The target is nucleoid-associated protein CMJ77_07345, from Planctomycetales.

Target sequence: MRQAQEMGGRMQEINEQLKVKRVQGEAGGGMVRVEANGLGEILKVTIEPSLIERQELEMIEDLVPAAVNQALRNAKEAHAELMKSLTDGFELPGLDEAMAKFTGGGNITD

Starting binder sequence: SPRRRFRRRAEELTRELARRFGELGTEEADRAFLKAALALFEIATWGEDREEFEELFEAVREAAEEALRRLGQ

The predicted pose of the binder on its target:
Amino acid sequence: MRQAQEMGGRMQEINEQLKVKRVQGEAGGGMVRVEANGLGEILKVTIEPSLIERQELEMIEDLVPAAVNQALRNAKEAHAELMKSLTDGFELPGLDEAMAKFTGGGNITD
Amino acid sequence: SPRRRFRRRAEELTRELARRFGELGTEEADRAFLKAALALFEIATWGEDREEFEELFEAVREAAEEALRRLGQ
């Protein structure tokens, strides 16, 4: 009982850490940039003004999803890195292997 | 929505594990619980489809059950 309440407080703190974490995504050599937090919330999209000036609508429509997807992959990696750092040095048999496949960031060469 | 269902299932298992590991009362049990709980949080947050979620959910459950057996159950 007490331990479950203490863990609920820790999960809230972890959630807040992820919420203030910042990650970036970009596409087109930086012509579109996206900022997200560690929970995968998109916070800002910045589009190079020259794309607007040159009426490059199709390029914008291609680059925005690409930049968003990169930002989301980076958010997922940041999330996984925080989880790993909080439990570094402790192993549950079979769990790390299963989760590595899920995150796509398993470091086999280590 | 599938995302809300994933979240609900992860929360239910987390509460169950909190109780069971908490009854052991050791630092090792606390660390095992934390690892399982954080894994459940991650798959509920980032899980994309039901099949992937179910595979990972069961992997966490199995790892947690093994840990409970080794640590005092």
């Amino acid at each position: 009982m007490r331990q479950a309440q203490e863990m609920g407080g820790r999960m809230q703190e972890i959630n807040e850490q992820l919420k203030v974490k910042r990650v970036q995504g970009e596409a087109g050599g930086g012509m579109v940039r996206v900022e997200a937090n560690g929970l995968g919330e998109i916070l800002k999209v910045t589009i190079e003004p020259s794309l607007i000036e040159r009426q490059e609508l199709e390029m914008i429509e291609d680059l925005v999803p690409a930049a968003v997807n990169q930002a989301l992959r980076n958010a997922k990696e940041a999330h996984a890195e925080l989880m790993k750092s909080l439990t570094d040095g402790f192993e549950l048999p079979g769990l790390d292997e299963a989760m590595a496949k899920f995150t796509g960031g398993g470091n086999i060469t280590d | 929505s599938p995302r809300r269902r994933f979240r609900r299932r992860a929360e239910e298992l987390t509460r169950e594990l909190a109780r069971r590991f908490g009854e052991l009362g050791t630092e090792e049990a606390d660390r095992a619980f934390l690892k399982a709980a954080l894994a459940l949080f991650e798959i509920a947050t980032w899980g994309e489809d039901r099949e992937e979620f179910e595979e990972l959910f069961e992997a966490v459950r199995e790892a947690a059950e093994e840990a409970l057996r080794r640590l005092g159950q």

All structures and binding effects described here were computed rather than measured, so however reasonable they look, they remain predictions.

## Step 1: R19L and K35G

R19L with K35G was computed to be strongly unfavorable against the starting design, and no reliable complex emerged. Binder Arg19, in helix 1, had only grazed target Met1. Lys35, in helix 2, had lain against target Thr87, Phe90 and Leu92, hydrogen-bonded to the Phe90 backbone and formed a salt bridge with Asp96. Glycine offers none of this and loosens helices, making it the likelier cause.

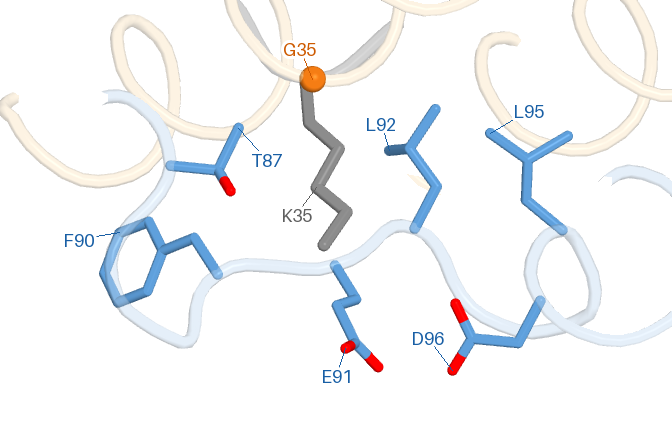
K35G near target Thr87, Phe90 and Asp96, with the old side chain in gray, the new in orange and target residues in blue. In every panel, a dashed line is a polar contact in that particular model; the text follows the consensus of the predictions, so the two can differ.

## Step 2: R31Q and W46K

R31Q and W46K together came out far behind in the prediction, without a trustworthy pose. In binder helix 2, Arg31 had touched only target Phe90, whereas Trp46 had nestled among Leu39, Gly40, Ala75, Lys76, His79 and Phe102 and hydrogen-bonded to His79. A flexible, charged lysine probably could not replace that broad ring.

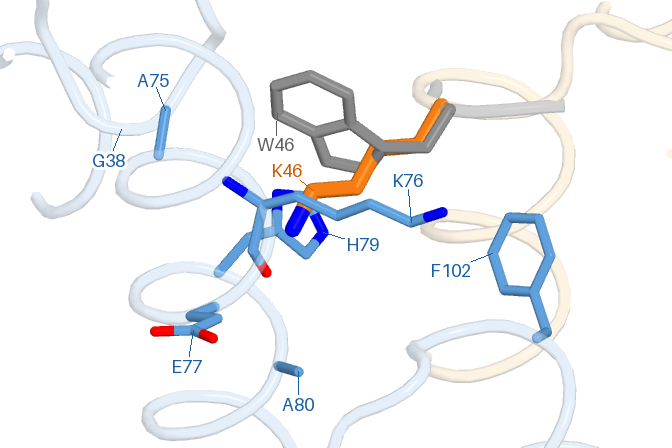
W46K, overlaid on the earlier design's pose, near target Lys76, His79 and Phe102.

## Step 3: W46F and A59M

The swaps W46F and A59M were computed to be unfavorable. Binder Phe46 kept much of the tryptophan's packing but lost target Leu39, Gly40 and the hydrogen bond to His79. Binder Leu38 and Thr45 also slipped from target Leu86 and His79, respectively. Met59, in helix 3, reached target Ala98 better than alanine had, apparently too little to compensate.

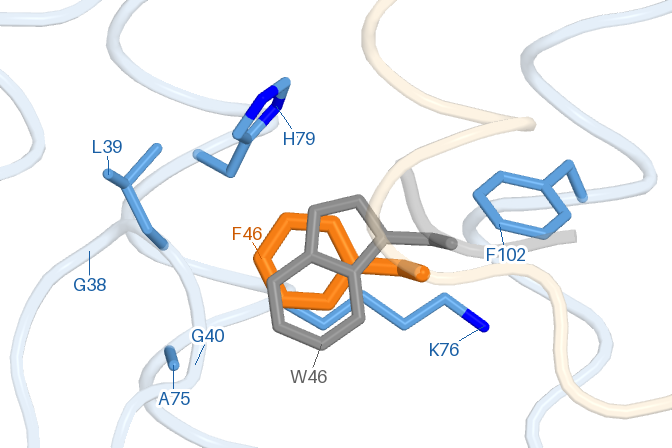
W46F beside target Leu39, Gly40, His79 and Phe102.

## Step 4: A32F and L56A

A32F with L56A came out about level in the prediction, so the starting design remained the running best. Binder Phe32, in helix 2, added target Leu92 to its Phe90 contact, while Ala56, in helix 3, kept Phe102 but gave up Ala98. Binder Glu55 gained a salt bridge to target Lys101. The changes may have canceled, or each may have mattered little.

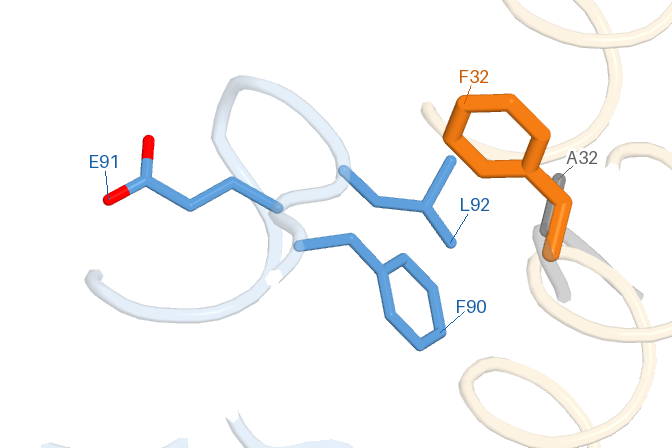
A32F beside target Phe90, Glu91 and Leu92.

## Step 5: F21Y and A39P

With F21Y and A39P, the design came out behind in the prediction. Binder Tyr21, in helix 1, picked up target Met7, and new salt bridges appeared elsewhere. However, binder Pro39 lost target Leu95, Glu42 lost Met99, and Ile43 and Trp46 left Phe102. Proline breaks helical hydrogen bonding and may have distorted this stretch of helix 2.

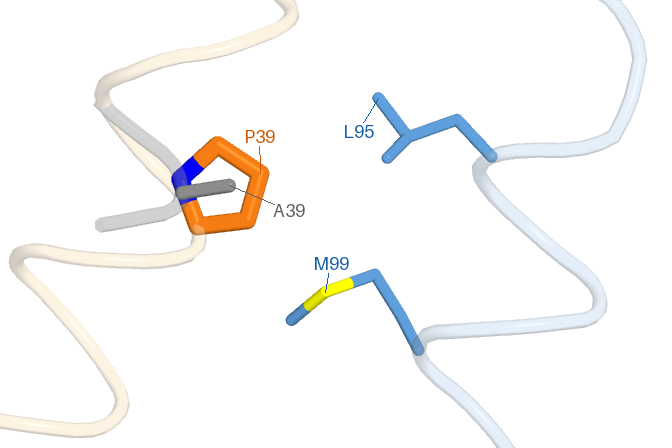
A39P next to target Leu95 and Met99.

## Step 6: R31L and V60I

R31L plus V60I was computed to be roughly neutral and was not kept. Binder Leu31 rested on target Phe90 as arginine had, suggesting that this contact needed no positive charge. In helix 3, the slightly larger Ile60 added target Met99 to the valine's Leu95 contact, without evident benefit.

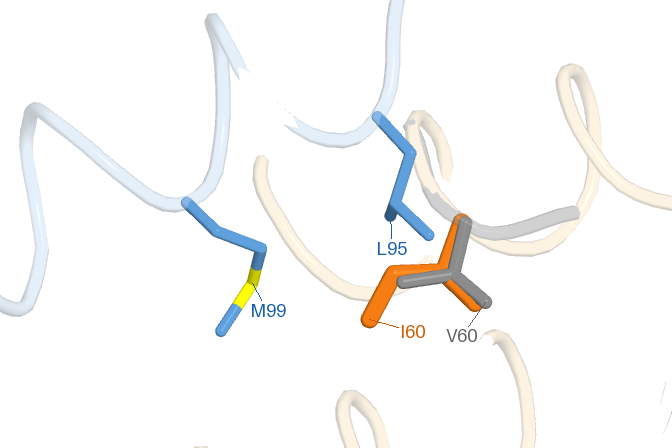
V60I next to target Leu95 and Met99.

## Step 7: L38W and L56S

The pair L38W and L56S came out far behind in the prediction, leaving no dependable complex. Binder Leu38, midway along helix 2, had fitted among target Met11, Met83 and Leu86, where tryptophan may have been too bulky. Serine also put a polar group where Leu56 had met target Ala98 and Phe102, though alanine's tolerance there made crowding at 38 the stronger suspect.

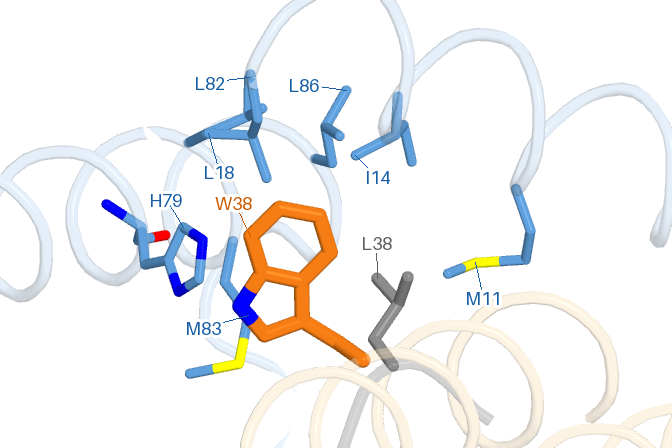
L38W among target Met11, Ile14, Met83 and Leu86.

## Step 8: A39Y and T45F

A39Y and T45F, both in helix 2, were together computed to be unfavorable. Binder Tyr39 retained target Leu95 and Met99, reached Met83 and hydrogen-bonded to Asp96. Phe45 met target Leu39 instead of the threonine's partner, His79. These contacts did not readily explain the setback, although the larger rings may have been hard to accommodate.

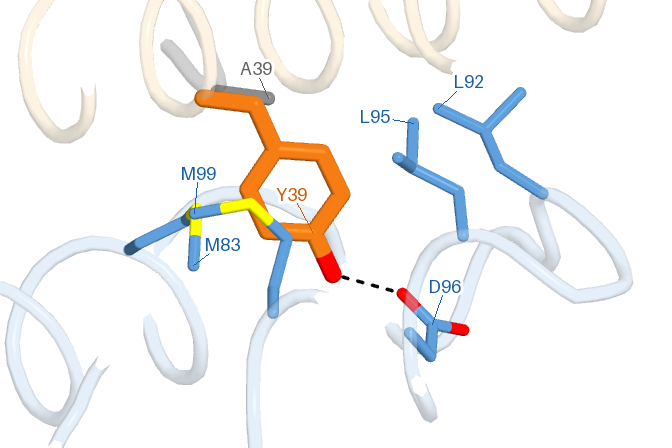
A39Y near target Met83, Leu95, Asp96 and Met99.

## Step 9: L38I and E42K

L38I with E42K was computed to be highly unfavorable, and the pose became uncertain. Binder Glu42, in helix 2, had lain against target His79, Ala80, Met99 and Phe102, a largely nonpolar site that may have suited a positive charge poorly. Isoleucine branches nearer the backbone than leucine and could also have spoiled the fit with target Met11, Met83 and Leu86.

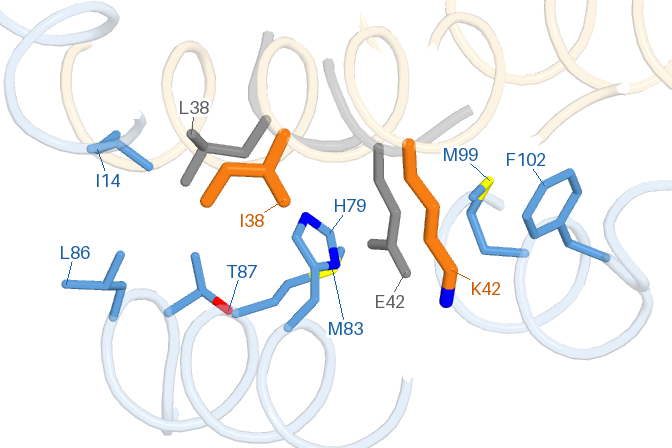
E42K and L38I near target His79, Met83, Leu86 and Phe102.

## Step 10: E28M and I43D

Combining E28M and I43D put the design far behind in the prediction, with no credible pose. Binder Glu28, early in helix 2, had scarcely reached target Phe90, but Ile43 had sat against Met99 and Phe102. Pressing a charged aspartate onto those hydrophobic side chains was probably the costlier swap.

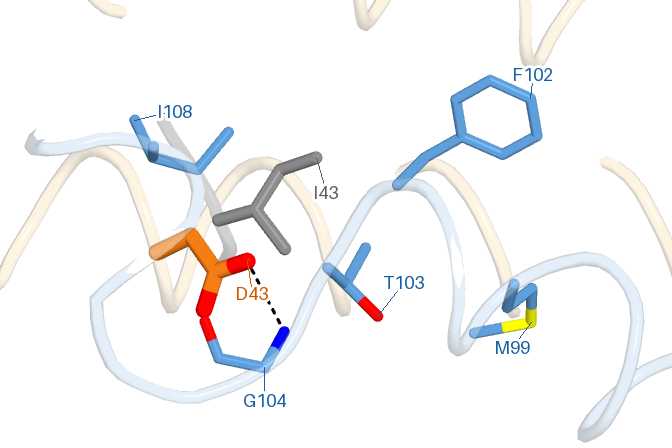
I43D beside target Met99, Phe102 and Thr103.

## Step 11: R31E and L56A

R31E with L56A made little difference in the prediction, and the starting design stayed the running best. Binder Glu31 still leaned on target Phe90 despite its reversed charge. As in step 4, binder Ala56 held target Phe102 but not Ala98, and Glu55 paired with target Lys101. Neither original side chain appeared essential.

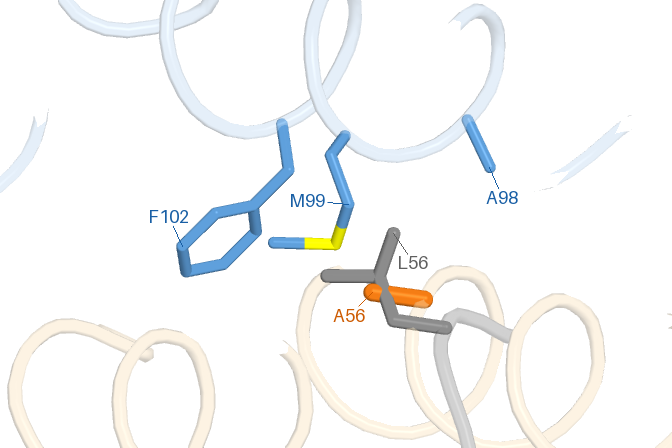
L56A beside target Ala98, Met99 and Phe102.

## Step 12: R19H and W46R

The swaps R19H and W46R were computed to be strongly unfavorable and yielded no reliable pose. Binder Arg19 had been marginal to the interface, which pointed to the loss of Trp46. Arginine can donate hydrogen bonds, but it presumably could not fill the space between target Leu39, Lys76 and Phe102 as the rigid ring had.

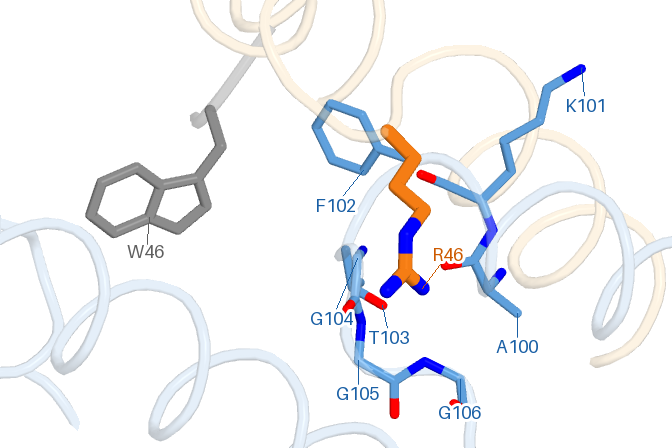
W46R, superimposed on the earlier design's pose, near target Lys101, Phe102 and Thr103.

## Step 13: K35H and E42V

K35H together with E42V came out behind in the prediction. Binder His35 gained target Glu91 and Leu95 but lost Phe90, including the backbone hydrogen bond, and its link to Asp96 became a hydrogen bond instead of a salt bridge. The shorter Val42 no longer reached target Ala80. Either loss could have contributed.

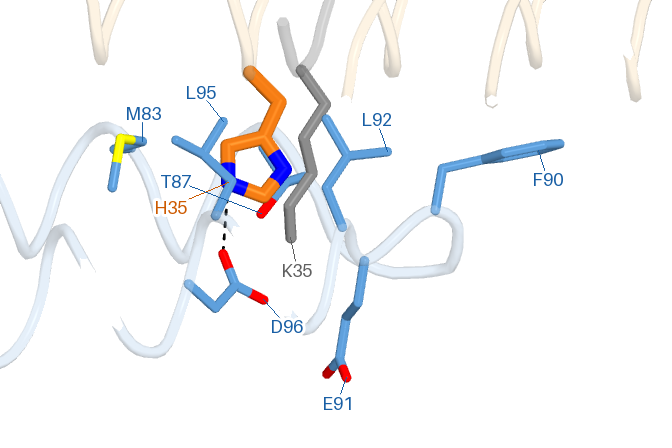
K35H near target Thr87, Phe90, Leu92 and Asp96.

## Step 14: L34F and A36I

L34F and A36I, both in helix 2, came out far ahead in the prediction and were carried forward in the new running best. Binder Leu34 had touched only target Met7, while Phe34 also spanned Arg10, Ile14, Leu86 and Thr87, bridging separate target helices. Ile36 settled onto target Leu92, which alanine had only brushed, and binder Ala32 and Ala63 gained target Leu92 and Leu95, respectively. Fuller hydrophobic packing was the likely reason, though the two contributions could not be separated.

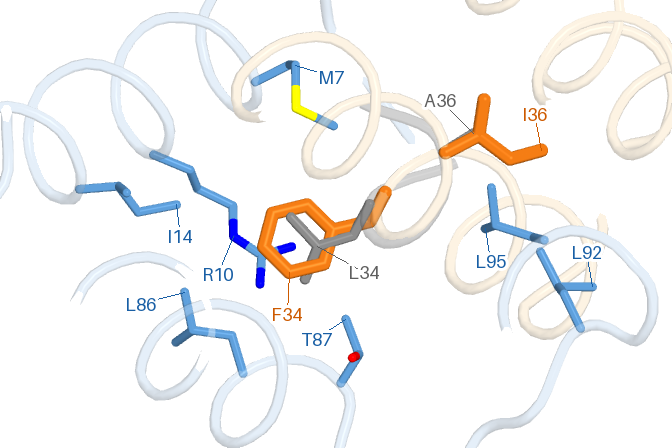
L34F and A36I among target Met7, Arg10, Ile14, Leu86 and Leu92.

## Step 15: F33L and G47A

Adding F33L and G47A was computed to be favorable, and both joined the running best. Binder Leu33 kept the contact with target Met7, and Ala47, in the loop after helix 2, stayed at the fringe of target Phe102. Nearby, binder Ala37 gained target Met7 and Phe41 gained Asn15. The swapped residues' own contacts left the gain unexplained, but closer seating of the helix or a stiffer loop may have helped.

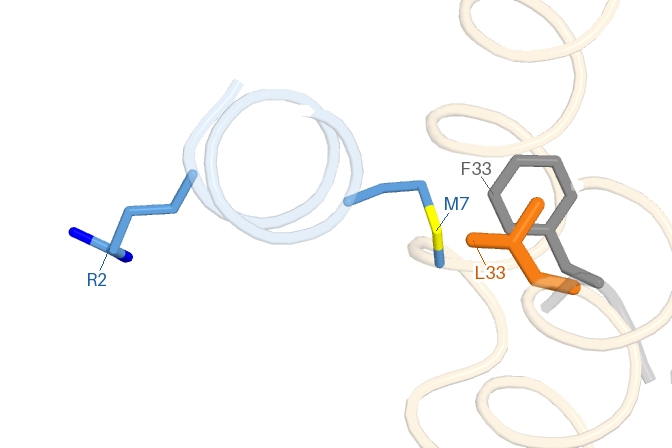
F33L near target Arg2 and Met7.

## Step 16: E28Y and W46E

Against the updated running best, E28Y with W46E came out far behind in the prediction. Binder Tyr28 simply kept the contact that glutamate now made with target Phe90. Glu46 touched target His79 and Phe102 but lost Leu39, Gly40, Ala75, Lys76 and the hydrogen bond. Binder Phe41 also left target Leu18 and His79, and Phe34 left Ile14, suggesting that the tryptophan had helped seat the whole helix.

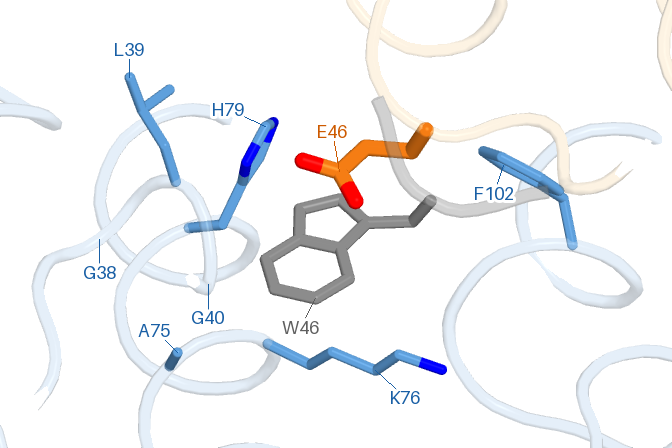
W46E near target Leu39, Lys76, His79 and Phe102.

## Step 17: K35F and E42D

The pairing of K35F and E42D was computed to be strongly unfavorable. Binder Phe35 packed against target Thr87, Phe90, Leu92 and Leu95, but could form neither the Asp96 salt bridge nor the hydrogen bond to the Phe90 backbone. Asp42 hydrogen-bonded to target His79 yet lost its packing there and on Ala80. Each swap may have put the wrong chemistry in its site.

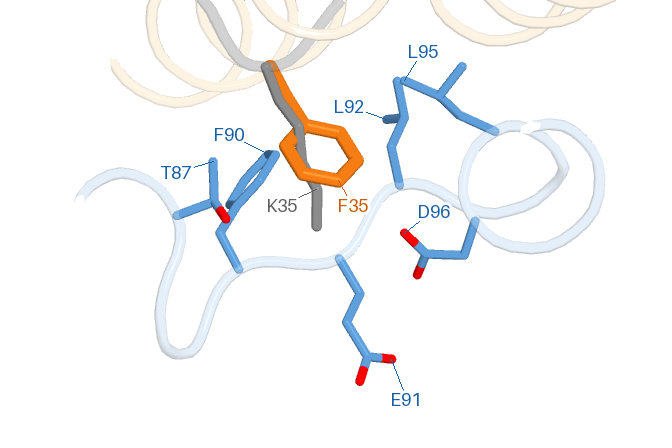
K35F near target Phe90, Leu92, Leu95 and Asp96.

## Step 18: D30E and E42F

With D30E and E42F, the design came out ahead in the prediction, and both swaps entered the running best. Binder Phe42 kept the glutamate's partners and added target Lys76, Met83 and Thr103. In helix 1, binder Arg3 gained a hydrogen bond to the target Leu39 backbone, and Arg7 one to Asn15. Glu30, in helix 2, traded a faint contact with target Gln3 for a potentially repulsive approach to Glu6. Filling a mostly nonpolar pocket with a ring therefore seemed the likelier source of the gain.

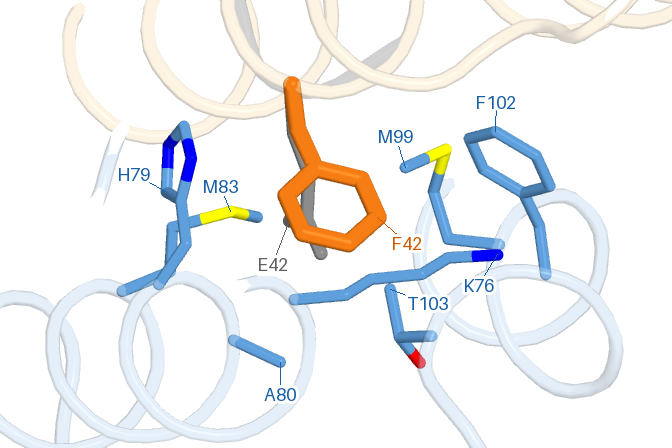
E42F among target Lys76, His79, Met83, Met99 and Phe102.

## Step 19: F42L and W46N

F42L with W46N was computed to be highly unfavorable, and no convincing complex remained. The binder lost neighboring rings that had shared target Lys76, His79 and Phe102. The smaller leucine and polar asparagine probably left this region underfilled, though the pair could not show whether Leu42 alone was tolerable.

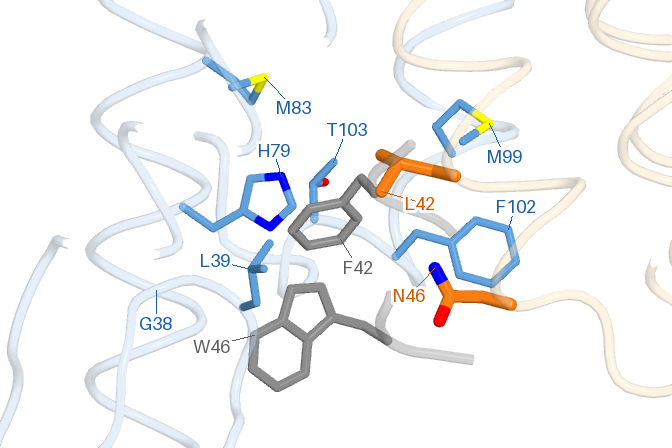
F42L and W46N near target Leu39, His79, Met99 and Phe102.

## The overall best design

The design from step 18 was the overall best, carrying D30E, F33L, L34F, A36I, E42F and G47A. It came out far ahead of the start in the prediction, with a confidently modelled interface.

Final binder sequence: SPRRRFRRRAEELTRELARRFGELGTEEAERALFKIALALFFIATWAEDREEFEELFEAVREAAEEALRRLGQ

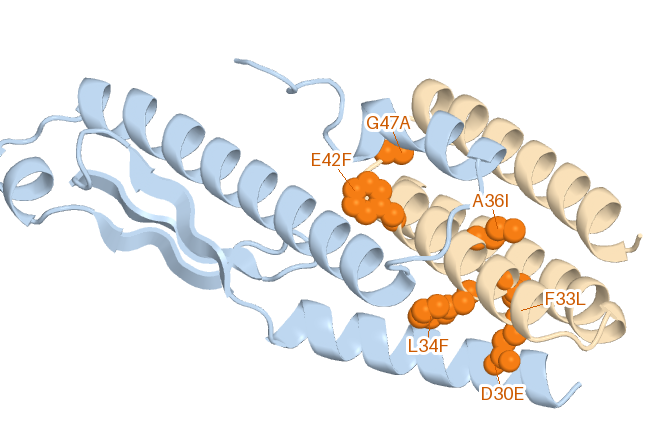
The whole final complex, with the target in pale blue, the binder in pale orange and side chains that differ from the start as orange spheres.

## What this target wants

The predictions favored a largely hydrophobic face on binder helix 2, with aromatic rings at particular sites. Phe34 covered target Met7, Ile14 and Leu86, Phe41 lay along Met11, Leu18 and His79, and Phe42 filled the space around Met83, Met99 and Phe102. Trp46 supplied both broad packing and a hydrogen bond to target His79, and every variant replacing it fell behind, least so with phenylalanine.

Around these rings, the preferred binder residues were aliphatic: Ile36 on target Leu92, Leu38 by Met83 and Leu86, a small Ala39 by Leu95, and Ile43 on Met99 and Phe102. Binder Lys35 was the key charged residue, reaching both target Asp96 and the Phe90 backbone. Binder position 31 accepted either charge or leucine, and 32, 56 and 60 allowed some change in size.

The predictions argued against polar or charged replacements at binder positions 42, 43 and 46, losing Lys35, proline within helix 2, and large rings at 38, 39 or 45. Because every swap was made in a pair, these preferences are inferences, best supported at positions 35, 42 and 46, where several variants were tried.